User: How can a small protein grip a site that offers exposed strand backbone, which needs hydrogen-bond partners, beside greasy side chains, which need cover from water? The target is an archaeal protein with a glycoside hydrolase family 57 N-terminal domain.

Target: MIYWALLLHAYQPPTQLPGVVRKIVNESYRPLITLYREMPEAKVTWNICGSLTDILYDFGFTDILEGLEDLARNGQIEFTGSAKYHPILPLIPEGEIKRQIELNIKTNKNFFGDAFKPLGFFLPELAYGKRVVKPIAETGALDLRGSPAG

Starting minibinder: GSAADLEPLVARLRDGREIEAGRARNPRDVEVRVRDVDGDEVILITVTLTPDSPETVRSILEAERAALARGFKQRPASRALVRQ

Predicted complex (target, then binder):
């Protein structure tokens, strides 16, 4: 049997203009939350960098944060792990990779509580290098233990 | 362990040939066929949300409705990301 999985990647640079953030909220994030509320059988994986979570709160889009949390708690959304500021992970020092992951966890747990329990990790720009593996495994906030069972 | 699970997904995406064989509805979208932790074949679709992409929302709605109409089963992407 063939299955399908949808992953939505949400990132805006921390310096993004409020008008641009408002536009993507109105054109993407809010309509998507509405879509999944109207389609209980539909599920999605949502990658949101912690810096965007901060931006959404700071600009007053708490309805988006509440919507994502509600959908995660009802099982329609799962969050991924990532780095807080969307760096290209293989290009930065290992200690900075680990720190970026820990910051992301801290931020997203602060806003989503125990609804933020990622089981997978999304690489910014899908950029891989062997150097990223150890810091991802060592953070402990991502449950990667299911991987070797396959 | 976790290194091995991430590497196959990233290698397939970097190779590009599997993605180019799939149907991409948007140049920012990535489609790849992977085997998840249960050994099932999964079509993984990654969509980057952008400020000027109202068409992206419509495409997602169409995909969700088409999958339901065809009886396709969704899986969490984490199972594919973990078992690459």
């Amino acid at each position: 049997m063939i299955y399908w999985a949808l992953l939505l990647h949400a990132y805006q640079p921390p310096t993004q203009l409020p008008g641009v953030v408002r536009k993507i909220v109105n054109e993407s994030y809010r309509p998507l939350i509405t879509l999944y509320r109207e389609m209980p059988e539909a599920k999605v994986t949502w990658n949101i960098c912690g810096s965007l979570t901060d931006i959404l709160y700071d600009f007053g889009f708490t309805d988006i944060l509440e919507g994502l949390e509600d959908l995660a708690r009802n099982g329609q959304i799962e969050f991924t792990g990532s780095a807080k500021y969307h760096p290209i992970l293989p290009l930065i020092p290992e200690g900075e990779i680990k720190r970026q992951i820990e910051l992301n966890i801290k931020t997203n747990k602060n806003f989503f509580g125990d609804a933020f329990k990622p089981l997978g990790f999304f690489l910014p720009e899908l950029a891989y290098g062997k150097r990223v593996v150890k810091p991802i495994a060592e953070t402990g906030a991502l449950d990667l233990r299911g991987s070797p069972a396959g | 362990g976790s290194a091995a699970d991430l590497e196959p997904l990233v290698a397939r995406l970097r190779d590009g040939r599997e993605i180019e064989a799939g149907r991409a509805r948007n140049p920012r979208d990535v489609e790849v066929r992977v085997r998840d932790v249960d050994g099932d074949e999964v079509i993984l679709i990654t969509v980057t949300l952008t400020p000027d992409s109202p068409e992206t929302v419509r495409s997602i709605l169409e995909a969700e409705r088409a999958a339901l109409a065809r009886g396709f089963k969704q899986r969490p992407a984490s199972r594919a990301l973990v078992r690459q």

Expert: The binder's fourth strand pairs with the target's strand from Y3 to H9. Its first helix lies against target L32, L35 and M39, and its second sits by target L7 and E78. All structures and binding effects here are predictions, and none of these binders has been made or assayed. Each variant is compared with the template, the best design so far.

User: What does R14W + L49K do to the binder?

Expert: Predicted binding is reduced. Loop position 14 has no stable contact either way. L49 nestles among target L8, Y29, L32 and W46 and forms a backbone hydrogen bond with H9, whereas lysine only grazes H9 and the binder shifts. A charge probably suits that oily pocket poorly.

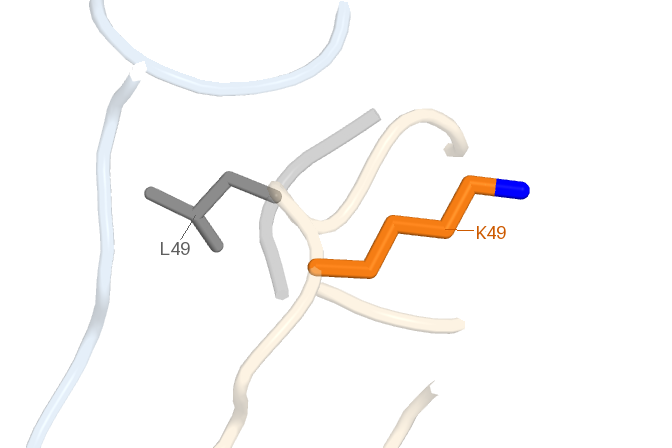
L49K, with the old binder overlaid on the new pose and the old side chain gray, the new orange, and no target residue (blue in other close-ups) near enough to draw. Only one of the repeated predictions is pictured each time, with dashes for its possible hydrogen bonds; the description keeps to bonds found in a majority of the models.

User: And D5Q + A77L?

Expert: The pair is predicted to be severely damaging, leaving no reliable complex. D5 has no lasting contact, but A77, in the second helix, fits against target L7 and T45 while its backbone bonds to T45 and E78. Leucine may crowd that spot.

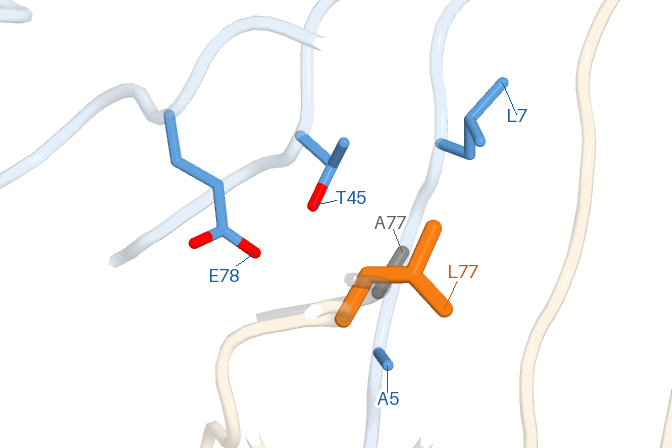
A77L beside target A5, L7, T45 and E78.

User: What about R14W + L49Q + V57Y?

Expert: This variant is less likely to bind, by the model. Position 14 stays off the interface. In the first helix, Y57 adds target L8 to valine's contacts with S28 and L32. Glutamine at 49, like lysine, gives up the pocket, suggesting that even neutral polarity is unwelcome.

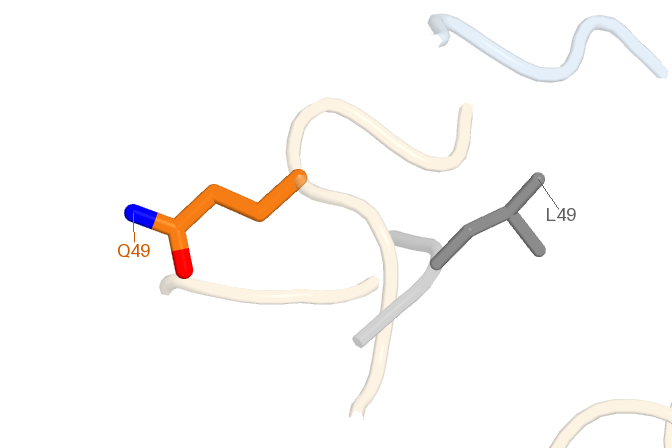
L49Q, with the old binder overlaid on the new pose and no target residue near enough to draw.

User: How does L61I + R83G fare?

Expert: Predicted binding is essentially unchanged, and the template stays. Either isomer at 61, in the first helix, touches target L35, and position 83 has no firm contact before or after. The pose moves, rearranging the strand pairing.

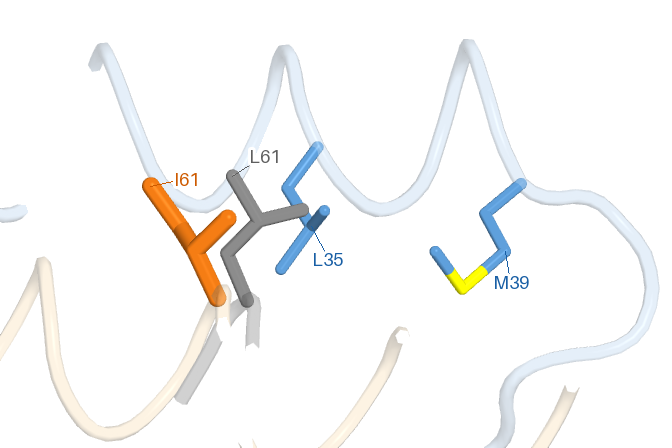
L61I near target L35 and M39.

User: What happens with L13F + L44K + L49N?

Expert: The model finds it far less likely to bind and cannot place it with confidence. L13 has no persistent contact, but L44, on the pairing strand, covers target A5. Making both 44 and 49 polar plausibly strips away too much hydrophobic contact.

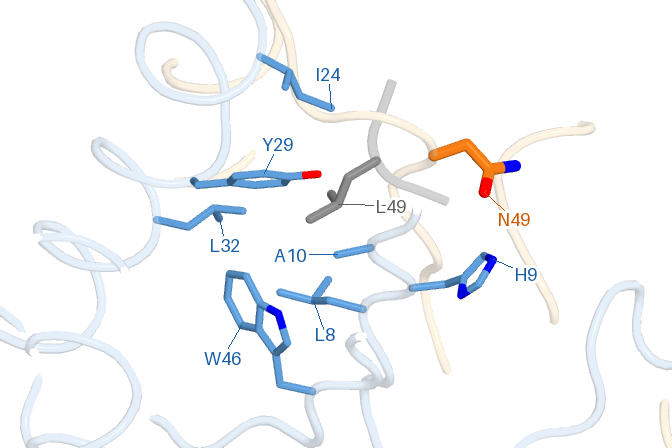
L49N overlaid on the earlier pose, among target L8, H9, A10, I24, Y29, L32 and W46.

User: And R14K + A77R?

Expert: It is inferior by the score. Position 14 still contributes no contact. R77 keeps alanine's contacts with target L7 and T45 but loses the backbone bond to E78. As with leucine, size may be the problem.

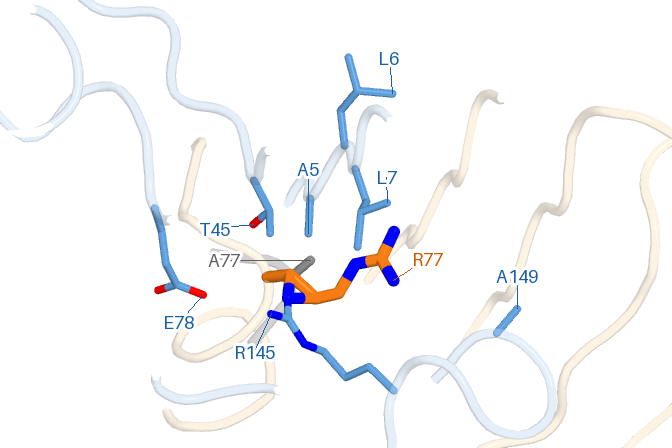
A77R near target L7, T45 and E78.

User: What does L81F do alone?

Expert: It is predicted to be harmful. L81, in the second helix, rests on target L7, while phenylalanine finds no stable contact. The rigid ring presumably cannot settle where leucine does.

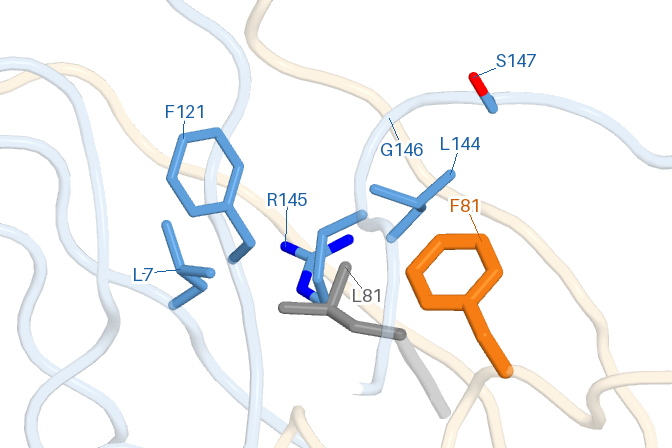
L81F near target L7, F121 and R145.

User: What about E41W + K73Y?

Expert: Predicted binding is sharply reduced. On the pairing strand, W41 keeps the backbone bond to target Y3 and adds one to M1. In a loop, Y73 retains lysine's contacts with target Y3 and W4 and also reaches M1. Binder V42 loses target Y3 and W4, but the contacts hardly explain so large a drop.

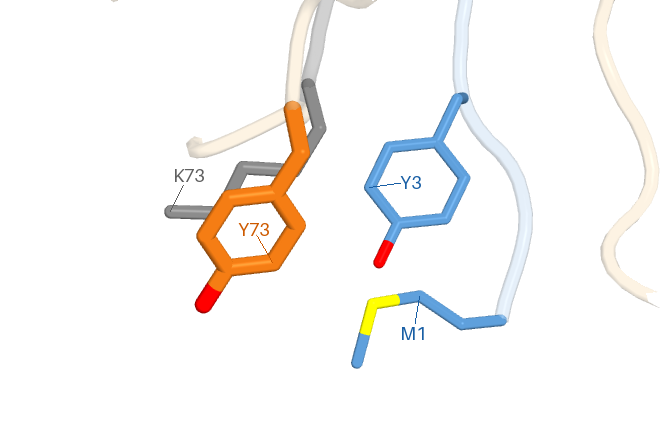
K73Y beside target M1 and Y3.

User: How about D5Q + T48I + S78A?

Expert: The combination is predicted to be damaging. Position 5 remains out of contact, and strand position 48 touches target H9 either way. Binder S78 hydrogen-bonds to target E78 and touches L119, whereas alanine merely leans on E78, and binder A77 loses its bond there too. That lost polar anchor is a likely cause.

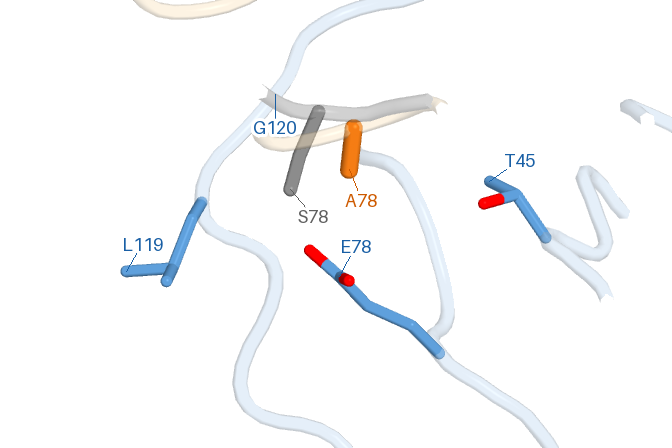
S78A with target T45, E78, L119 and G120.

User: And E31R + V57I?

Expert: Predicted binding is improved, and this becomes the template. Strand position 31 has no lasting contact with either charge. V57 reaches target S28 and L32, while isoleucine spans L6, L8, L32, L35 and Y36. Its extra carbon probably fills this hydrophobic groove better, though the mutations are not separated.

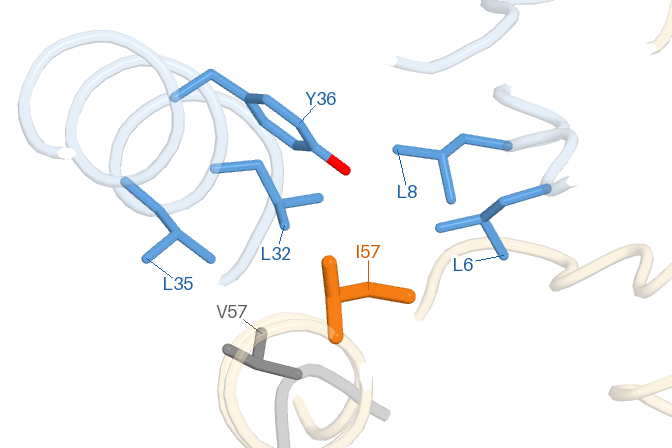
V57I, with the old binder overlaid on the new pose, among target L6, L8, L32, L35 and Y36.

User: What does I45F + E64M + R83I do?

Expert: By the model, it is less likely to bind. F45 preserves the strand's backbone bonds to target A5 and L7 but loses isoleucine's contact with L6, perhaps through poor shape fit. Helix position 64 touches target W4 either way. I83 gains target L123, while binder L81 slips off L7 and G120.

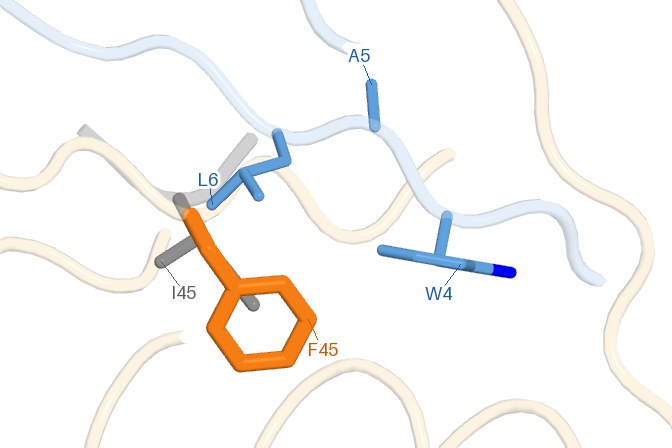
I45F beside target W4, A5 and L6.

User: What about L44I + P54V + L81V?

Expert: The score rates it inferior. V54, in the first helix, keeps proline's contacts with target S28, P31 and L32. However, I44 only brushes target A5 and L7, and V81 loses L7, G120 and F121. Both positions may need leucine's reach.

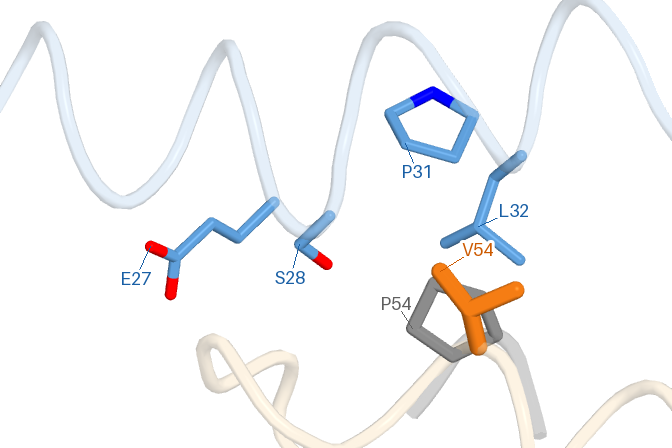
P54V against target E27, S28, P31 and L32.

User: And I57V + S78H?

Expert: Together they are predicted to be harmful. Back at valine, position 57 retains only target L32 from its groove, consistent with isoleucine filling it better. H78 still hydrogen-bonds to target E78, but serine's backbone bond is gone.

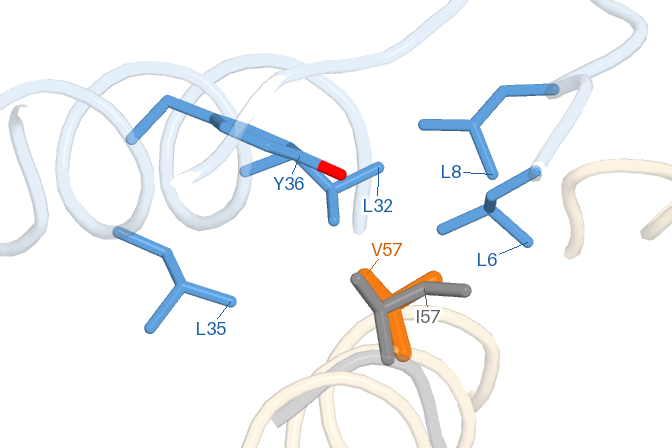
I57V among target L6, L8, L32, L35 and Y36.

User: How does I57Y + A77E + L81I fare?

Expert: Predicted binding is greatly reduced, with no dependable placement. Tyrosine may overfill the groove, glutamate puts bulk and a like charge near target E78, and isoleucine reshapes the side chain covering target L7. Any of these could contribute.

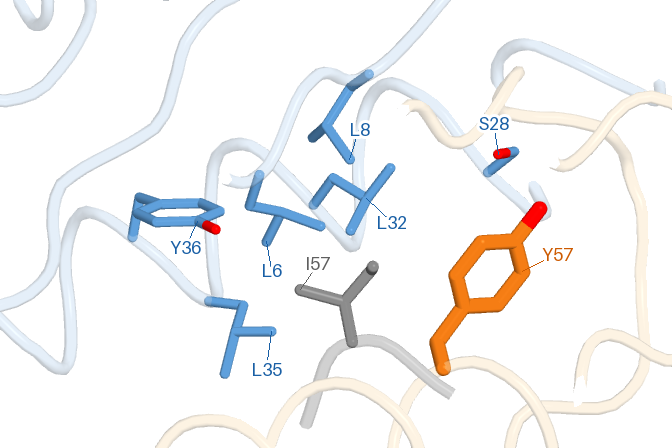
I57Y overlaid on the earlier pose, with target L6, L8, S28, L32, L35 and Y36.

User: What happens with F72M + S78H?

Expert: The result is inferior by the score. Loop residue F72 covers target I2, whereas methionine just skims W4. H78 keeps serine's bonds to target E78 this time, so the lost ring contact may matter, though histidine could share the blame.

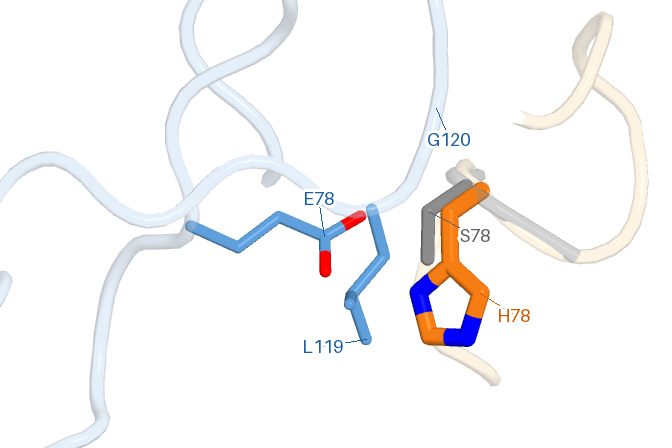
S78H near target E78, L119 and G120.

User: What does T46I do alone?

Expert: It is predicted to be advantageous and joins the template. On the pairing strand, threonine touches only target F122, while isoleucine also reaches L7 and L126. It keeps the branched shape that strands favor, and replacing the hydroxyl with hydrocarbon likely suits this greasy patch.

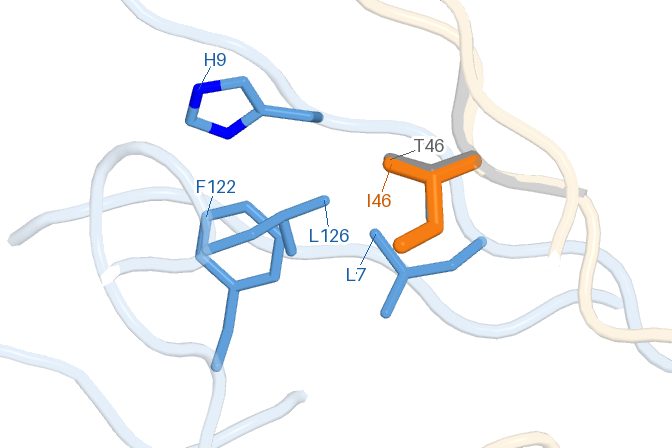
T46I with target L7, H9, F122 and L126.

User: And I19V + Q74E?

Expert: Predicted binding is reduced. Position 19, in the second strand, has no stable contact either way. Loop residue Q74 touches target W4 and hydrogen-bonds to the K43 backbone, but glutamate holds neither firmly. It probably misses the amide's ability to donate a hydrogen bond.

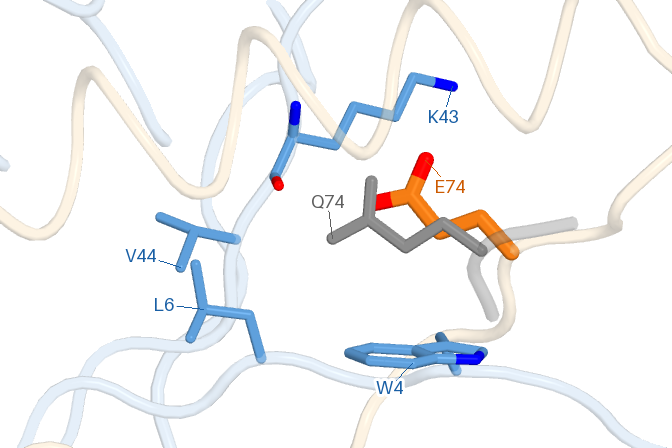
Q74E near target W4, L6, K43 and V44.

User: What about I19V + R33E + L68F?

Expert: This variant is far more likely to bind, by the model, and becomes the template. None of the three positions had a lasting contact. Now F68, in the first helix, lies against target W4, V19 grazes W4, and E33, in the third strand, grazes target L126. Binder L13 and A21 also reach target I2 and W4. Aromatic cover for W4 is a plausible cause, but no variant isolates it.

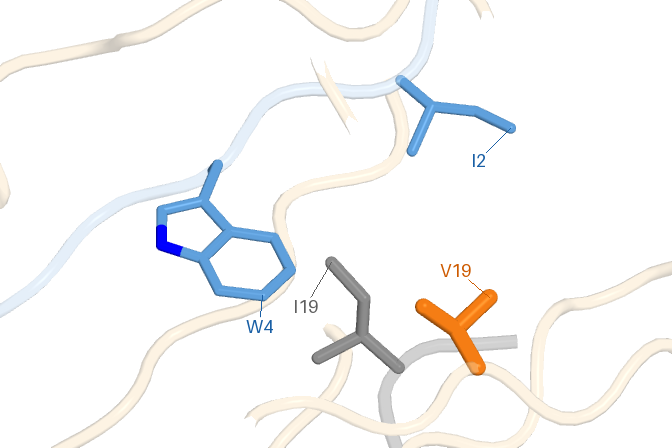
I19V near target I2 and W4.

User: Which design is best overall, and what does this target want?

Expert: The best carries I19V + E31R + R33E + T46I + V57I + L68F, and is predicted to bind much better than the start, with a confidently modelled interface.

Final binder: GSAADLEPLVARLRDGREVEAGRARNPRDVRVEVRDVDGDEVILIIVTLTPDSPETIRSILEAERAAFARGFKQRPASRALVRQ

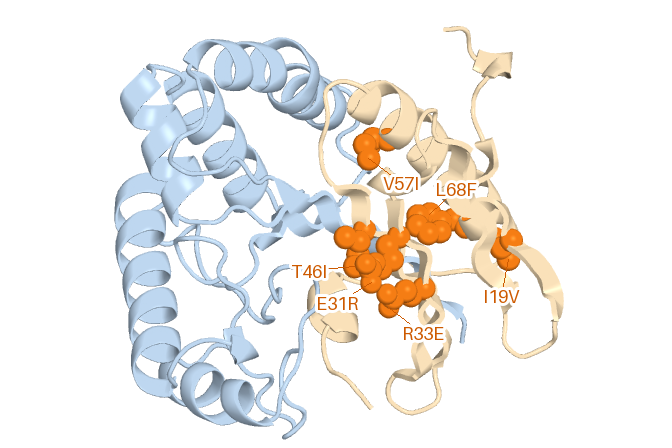
The whole final complex, target pale blue and binder pale orange, with side chains that differ from the start as orange spheres.

The predictions favor a binder strand, residues 41 to 47, paired with the target's backbone and flanked by well-fitted aliphatic side chains. These are L44 over target A5, I45 against L6, I46 by L7 and F122, L49 in the pocket around Y29 and W46, I57 in the groove by L8 and L32, and L81 on L7. Binder F68 and F72 supply aromatic cover for target W4 and I2. Polar anchoring comes from binder S78 at target E78, with a small A77 beside it, and position 74 appears to prefer glutamine to glutamate.

The predictions discourage polar residues at 49, bulk at 77, rings at 45 or 81, and the pair W41 and Y73. Only the preferences for I46 over threonine and L81 over phenylalanine rest on single mutations, and the others are inferred from combinations.